Mutating a minibinder against a bacterial glyoxalase

The starting design is an 81-residue helical minibinder that lays helix 1 across the strands of its target, a bacterial glyoxalase.

Target sequence: MKKLFQTSSLVSVLNVSDYTVALTWYSAWLGEPDETPMDGMAEWRIADNAWLQLDATAETVKPSAAIIGVNNLAACRTALLEAGIAVGEIQDWEVVLSCDLHDPDGNQISLAQIISQQ

Starting binder sequence: SEEEKISPEDYERLVYLFLAGLQAIRNPDAGVNVATLVKQYGFSPEEFEELMEALSERLSPEIQPVFDAVSDYVIRKMEKQ

In silico complex, binder last:
Amino acid sequence: MKKLFQTSSLVSVLNVSDYTVALTWYSAWLGEPDETPMDGMAEWRIADNAWLQLDATAETVKPSAAIIGVNNLAACRTALLEAGIAVGEIQDWEVVLSCDLHDPDGNQISLAQIISQQ
Amino acid sequence: SEEEKISPEDYERLVYLFLAGLQAIRNPDAGVNVATLVKQYGFSPEEFEELMEALSERLSPEIQPVFDAVSDYVIRKMEKQ
């Protein structure tokens, strides 16, 4: 099946219950937000055309998940641990290496290093 | 012509679908809708099953059972749609 149209960007939205708590947690590894569109929202540009958005304004807060690709998972995990951020062990699925973070609201972030087909 | 290798684009999508399926199994409260993701990537259930089987055949006996279990979970979710 062929792609019917071109796309230019993606925003992945994570709903959080306490903006200040979540903002502190995400900023500890993502740095200061790149944008703050309105009260209760923060965004980081995690890749050229990809954004991660915190949204504390949603009526319903249900945990969700995101997968973020990285080039060197071991180095990323070491940096997280040095910053005092809890992160799971590296899981080796052969086609991909992954490890998991859980934010204060139970949103799951998987960092993934895809392993090339050889 | 028929190629044995999965295209680089399909490969990346299948790998991410595997991880999304794993997230859904391990944390059902996370709200991951894997059936929707497979459809959004443009895979039919039959095409998804065929490609995941081909990928699974390349994996070690240690990893194959987990990979197949996640693939089966995703297929079951698609059948409920």
């Amino acid at each position: 099946m062929k792609k019917l149209f071109q796309t230019s960007s993606l925003v992945s939205v994570l709903n959080v219950s306490d903006y200040t708590v979540a903002l502190t947690w995400y900023s500890a590894w993502l740095g200061e937000p790149d944008e703050t569109p309105m009260d209760g929202m923060a965004e980081w540009r995690i890749a050229d055309n990809a954004w991660l958005q915190l949204d504390a304004t949603a009526e319903t807060v249900k945990p969700s998940a995101a997968i973020i690709g990285v080039n060197n998972l071991a180095a990323c995990r070491t940096a997280l641990l040095e910053a005092g951020i809890a992160v799971g062990e590296i899981q080796d699925w052969e086609v991909v290496l992954s490890c998991d973070l859980h934010d204060p609201d139970g949103n799951q972030i998987s960092l993934a290093q895809i392993i090339s087909q050889q | 012509s028929e190629e044995e290798k999965i295209s680089p684009e399909d490969y990346e999508r299948l790998v991410y679908l595997f991880l999304a399926g794993l997230q859904a199994i391990r944390n059902p409260d996370a709200g991951v809708n894997v059936a929707t993701l497979v459809k959004q990537y443009g895979f039919s259930p039959e095409e998804f099953e065929e490609l995941m089987e081909a990928l699974s055949e390349r994996l070690s006996p240690e990893i194959q059972p987990v990979f197949d279990a996640v693939s089966d979970y995703v297929i079951r979710k698609m059948e409920k749609q």

Binder Tyr11, Val15, Tyr16 and Leu19 cover a largely nonpolar surface that includes target Ile67, Val95, Val96 and Ile114. Binder Phe18, Leu22, Ile63 and Val66 gather around target Trp93, while binder Gln23 reaches a polar patch at target Gln108 and Ser110.

All structures here are predicted, and every change in binding is computed from them rather than measured. Each trial mutates the template, meaning the best binder so far.

Q: Neither Asn33 nor Ala35, in binder helix 2, keeps a contact with the target. What does N33L+A35E do?

A: The modelled interaction gets stronger, and this becomes the template. Leu33 settles against target Ala65, Ala66 and Ile67, while Glu35 finds no partner. A few helix 1 contacts lapse, but the leucine probably compensates by extending the hydrophobic interface, although neither mutation is tested alone.

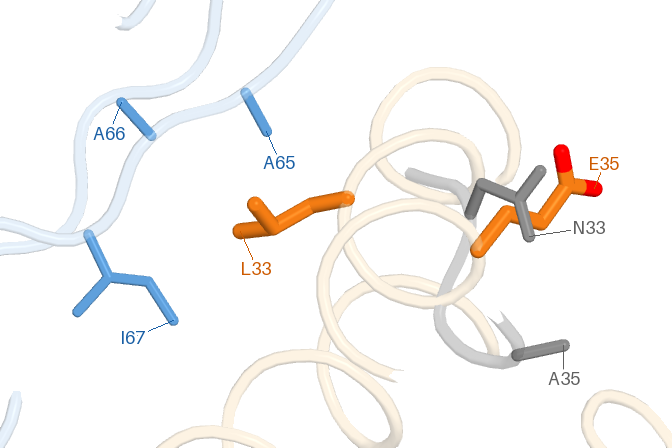
N33L+A35E near target Ala65, Ala66 and Ile67, with old side chains gray, new ones orange and target residues blue. These views use one predicted model apiece and draw its polar contacts as dashes; only those that persist from model to model count as bonds in the text.

Q: Binder Gln23, in helix 1, now hydrogen-bonds to target Asp100 and Ser110. How does Q23N fare?

A: It is expected to enhance affinity and is carried forward. Asn23 keeps only the bond to target Ser110, so the contacts alone do not explain the gain. The shorter, less flexible amide may fit this polar patch more easily.

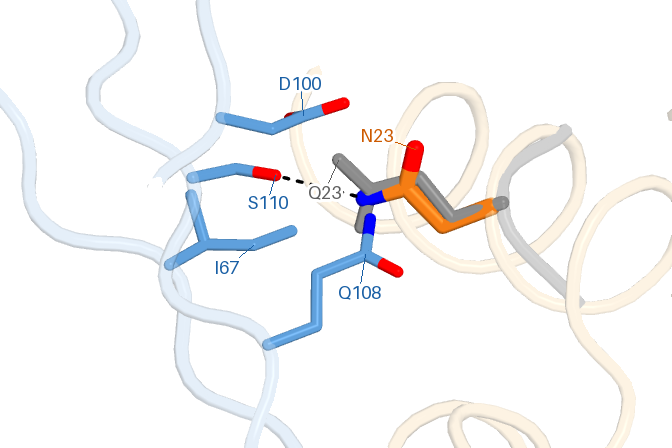
Q23N with target Ile67, Asp100, Gln108 and Ser110.

Q: Binder Asn23 hydrogen-bonds to target Ser110, and Asn27, in the following binder loop, to target Gln108. What follows from N23S+N27S?

A: The predicted effect is negative, so the template stands. Ser23 only grazes target Gln108 and Ser110, and Ser27 loses contact. Serine is polar too, but probably too short to make the bonds that the amides make.

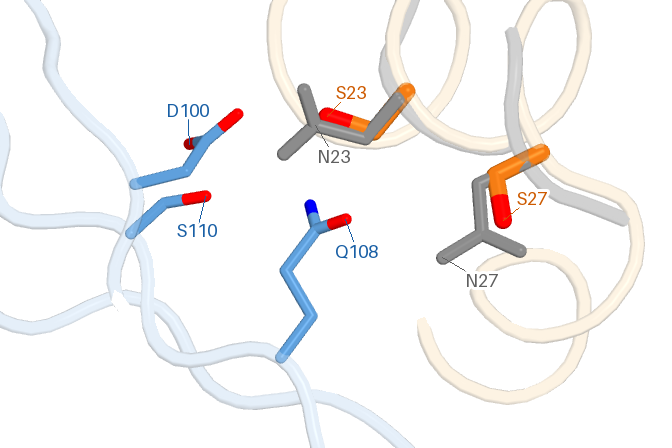
N23S+N27S with target Asp100, Gln108 and Ser110.

Q: Phe18 in binder helix 1 rests against target Trp93 and Val96, while Gln40 in helix 2 brushes target Leu10. What about F18I+Q40M?

A: The pair is inferior by the score and is dropped. Neither new side chain holds a target contact. The likelier cost is at position 18, where a compact, branched isoleucine cannot match the reach and flat face of an aromatic ring.

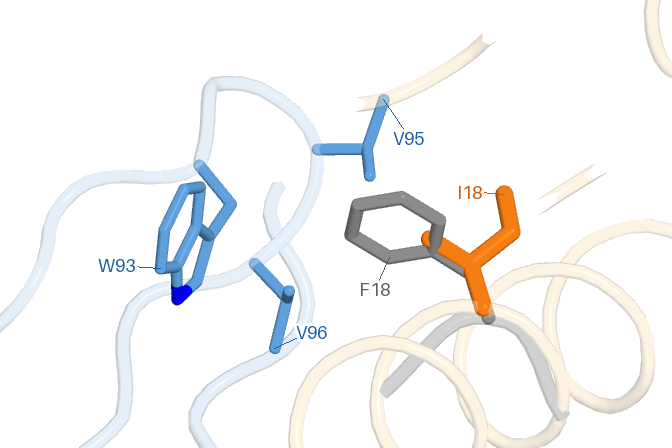
F18I beside target Trp93, Val95 and Val96.

Q: Binder Tyr11, in helix 1, lies against target Ile114 and Gln117 and hydrogen-bonds to the backbone of target Ile115. Leu55 in binder helix 3 touches target Val95. How does Y11F+L55F compare?

A: The modelled interaction gets weaker, and neither mutation is kept. Phe11 retains the packing and adds target Val95, but has no hydroxyl for the hydrogen bond. Phe55 loses contact, and binder Ile6 loses its backbone bond to target Gln117. The hydroxyl may anchor this stretch of target, though L55F could also contribute.

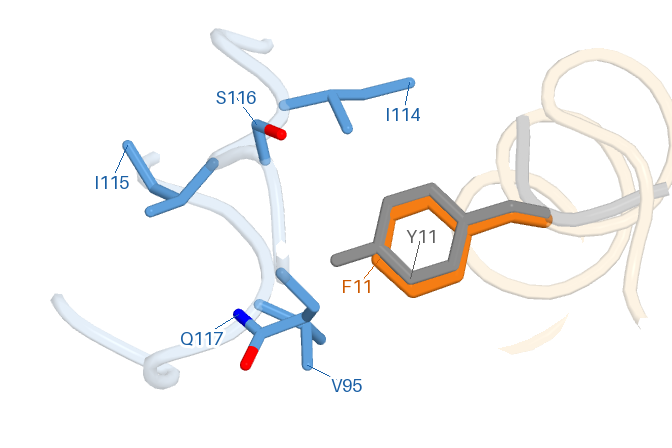
Y11F with target Val95, Ile114, Ile115 and Gln117.

Q: Asp29 in binder helix 2 sits against target Pro63, in a loop. What is the effect of D29F?

A: It is expected to reduce affinity and is set aside. Phe29 touches target Pro63 and Ser64, while binder Val32 loses its contact with that serine. The contacts give no clear cause; perhaps a bulky hydrophobic ring suits this loop less than a small polar group does.

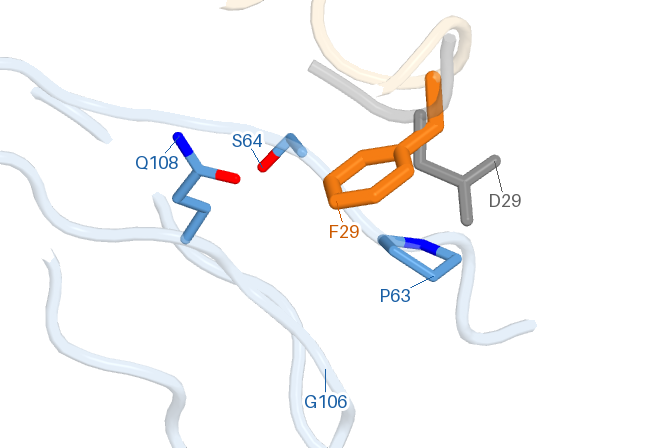
D29F near target Pro63, Ser64, Gly106 and Gln108.

Q: Binder Arg26 in helix 1 and Arg58 in helix 3 hydrogen-bond to target Gln91 and Gln117, respectively. What happens with R26Q+R58S?

A: Predicted binding is about the same, and the template stays. Gln26 has no lasting contact, and Ser58 just brushes target Glu94. Both hydrogen bonds disappear, which suggests that these flexible arginines gain little over bonding to water.

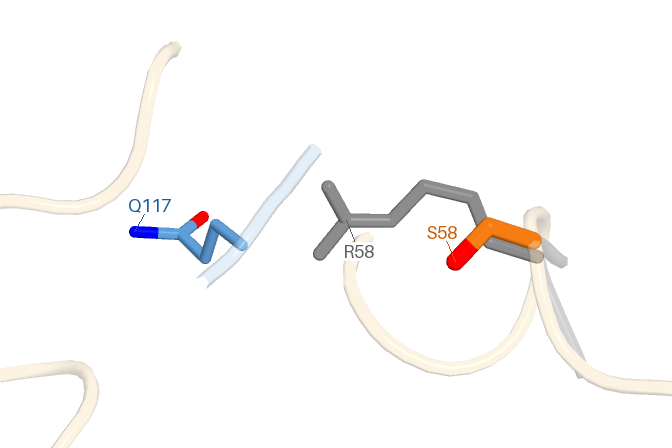
R58S with target Gln117.

Q: Binder Tyr11 bonds to the backbone of target Ile115 and contacts target Ile114 and Gln117. Further along helix 1, Tyr16 covers target Ile67 and Ile114. What does Y11E+Y16F do?

A: The predicted effect is negative, and the pair is discarded. Phe16 preserves its packing, but Glu11 merely skims target Ile115 and Ser116. Binder Ile6 again loses its backbone bond, although binder Arg58 gains a bond to the backbone of target Ile115. Losing the ring and hydroxyl at position 11 is the more plausible cause.

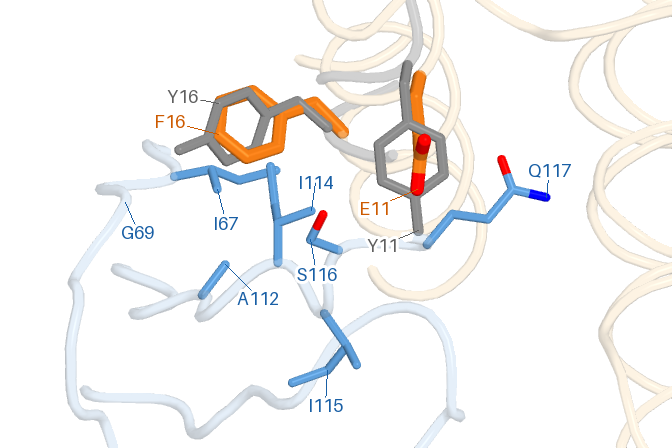
Y11E+Y16F with target Ile67, Ile114, Ile115, Ser116 and Gln117.

Q: Lys5, in the binder's opening loop, lightly touches target Gln117 and Gln118. How does K5L fare?

A: Expected affinity hardly moves, so Lys5 stays. Leu5 does lie against target Gln117, but a nonpolar contact with a polar residue near the chain's end probably offers little.

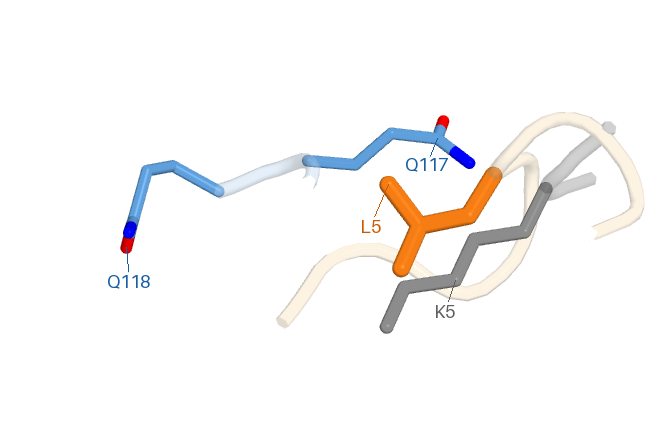
K5L beside target Gln117 and Gln118.

Q: Arg13 in binder helix 1 makes no consistent target contact. What comes of R13I?

A: The variant is roughly level by the score and is not adopted. Ile13 makes no contact either, so this position appears to lie outside the binding face.

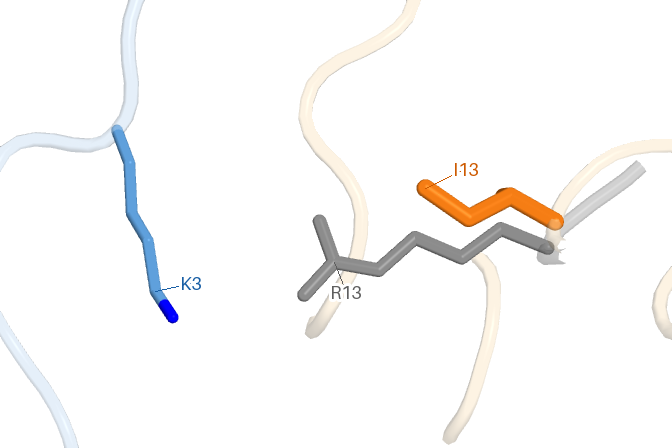
R13I with target Lys3.

Q: Binder Asp29 leans on target Pro63, and Glu47 in binder helix 3 grazes target Met1. What about D29N+E47F?

A: The predicted effect is neutral, leaving the template in place. Asn29 still meets target Pro63, and Phe47 has no partner, so the charge at position 29 seems dispensable. Binder Val32 loses target Ser64 here too, making that loss a poor explanation for the D29F result.

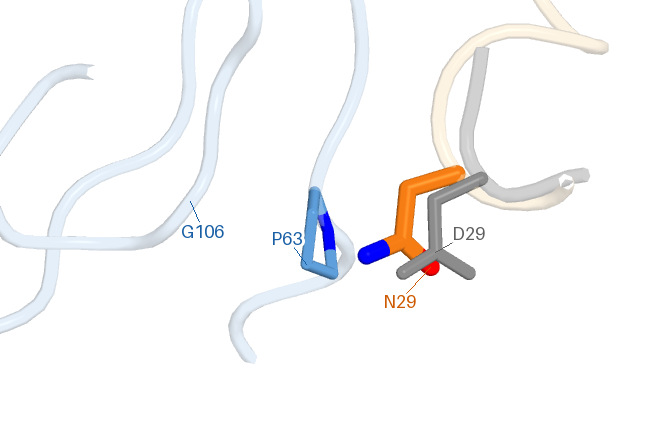
D29N near target Pro63 and Gly106.

Q: Binder Gln40 brushes target Leu10, while Leu59, in the loop after binder helix 3, contacts target Glu94. How does Q40N+L59F compare?

A: It is expected to reduce affinity and is not kept. Asn40 loses its faint contact, while Phe59 touches both target Glu94 and Val95. The ring may fit awkwardly against this target loop, but the contacts do not show which mutation is responsible.

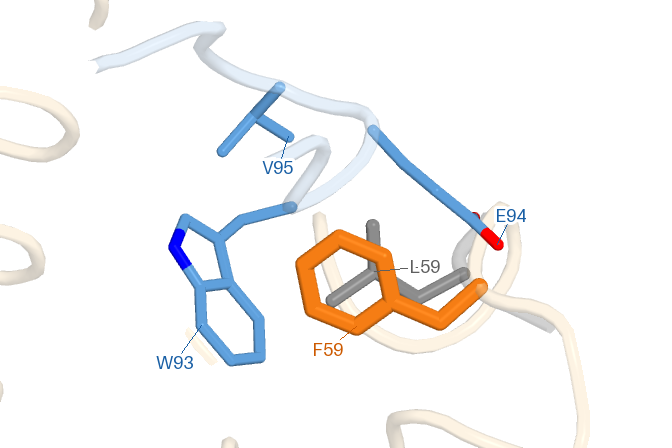
L59F beside target Trp93, Glu94 and Val95.

Q: Binder Arg26 hydrogen-bonds to target Gln91, and binder Glu47 just reaches target Met1. What follows from R26E+E47H?

A: The modelled interaction is essentially unchanged, and the template remains. Neither new residue keeps a target contact. Even charge reversal is tolerated at position 26, further suggesting that its hydrogen bond matters little.

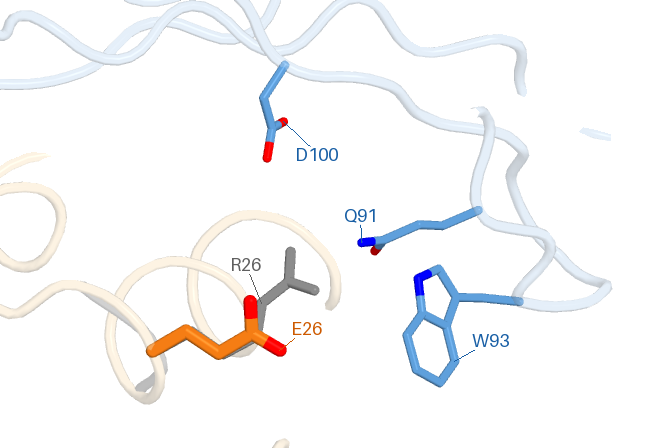
R26E with target Gln91, Trp93 and Asp100.

Q: Binder Arg13 has no regular partner on the target, and Ala30 in binder helix 2 skims target Ala65 and Gln108. What does R13A+A30N do?

A: The pair is superior by the score and becomes the template. Asn30 lies against target Gln108 and hydrogen-bonds to it. That glutamine also gains a bond to binder Asn23 and loses the one to binder Asn27. Amides both donate and accept hydrogen bonds, and since Ala13 makes no contact, this rearranged network is the likely source of the gain, though A30N is not tested alone.

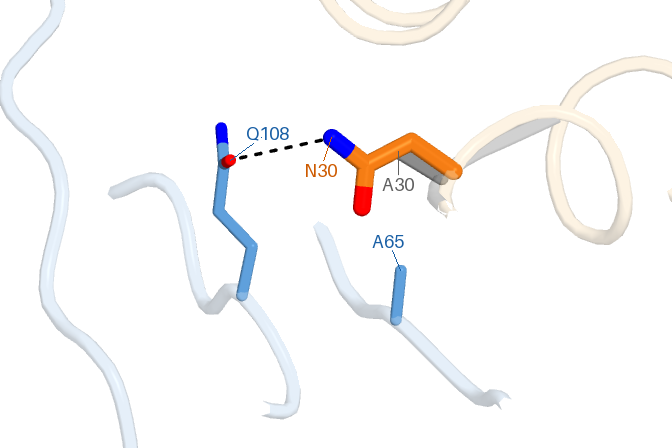
A30N with target Ala65 and Gln108.

Q: Glu4 in the binder's opening loop has no stable target contact, while Ile63 in binder helix 4 rests on target Trp93 and Glu94. What happens with E4S+I63N?

A: Predicted affinity stays about level, so the template is retained. Ser4 remains unengaged, and Asn63 trades the packing for a hydrogen bond to target Glu94. Binder Leu55 and Phe67 pick up contacts with target Val95, so gains and losses may cancel.

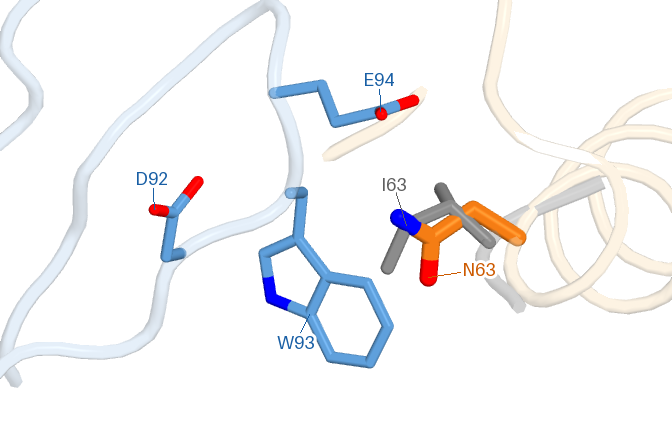
I63N near target Asp92, Trp93 and Glu94.

Q: Binder Ile6, in the opening loop, bonds through its backbone to target Gln117, and binder Tyr16 covers target Ile67 and Ile114. How does I6Q+Y16I fare?

A: The computed interaction barely changes, and the pair is not carried forward. Gln6 keeps the backbone bond, which needs no particular side chain. Ile16 meets the same target isoleucines, suggesting that nonpolar bulk is enough there.

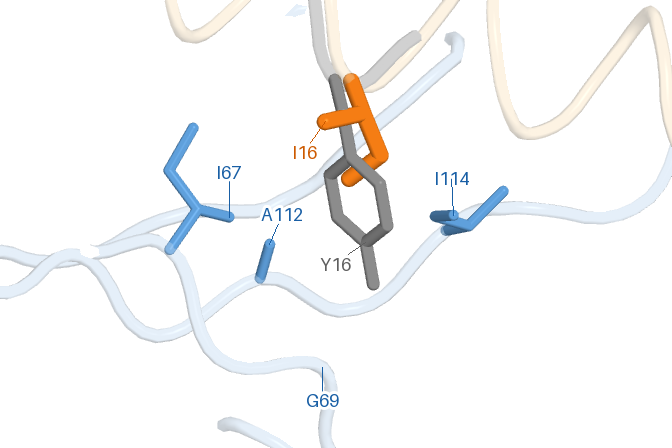
Y16I with target Ile67, Gly69, Ala112 and Ile114.

The best design overall carries R13A+Q23N+A30N+N33L+A35E. It is far superior to the starting design by the score, and its interface is predicted with confidence.

Final binder sequence: SEEEKISPEDYEALVYLFLAGLNAIRNPDNGVLVETLVKQYGFSPEEFEELMEALSERLSPEIQPVFDAVSDYVIRKMEKQ

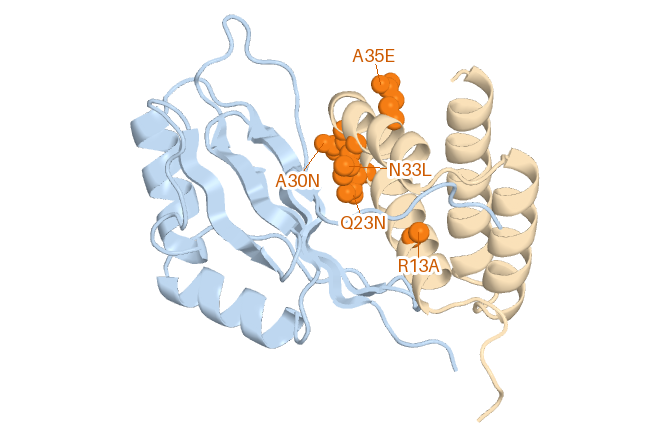
The final complex, with the target pale blue, the binder pale orange and the side chains that differ from the start as orange spheres.

Against this target, the predictions favor a hydrophobic helix face with well-placed polar groups at its edges. Binder Val15, Tyr16 and Leu19 cover the nonpolar surface, with isoleucine also tolerated at 16, and binder Leu33 extends that cover over target Ala65 to Ile67. An aromatic ring at binder position 18 appears preferred against target Trp93, as does tyrosine at 11, which supplies both packing and a bond to the target backbone. Around target Gln108 and Ser110, the favored arrangement has asparagines at binder positions 23 and 30.

The predictions disfavor phenylalanine at binder position 29, where a small polar residue serves. On the less certain evidence of paired mutations, they also disfavor serines at 23 and 27, phenylalanine at 59, and replacing Tyr11 or Phe18. Binder positions 4, 5, 6, 13, 26, 47, 58 and 63 tolerate the substitutions tried, and an added contact does not by itself mean stronger predicted binding.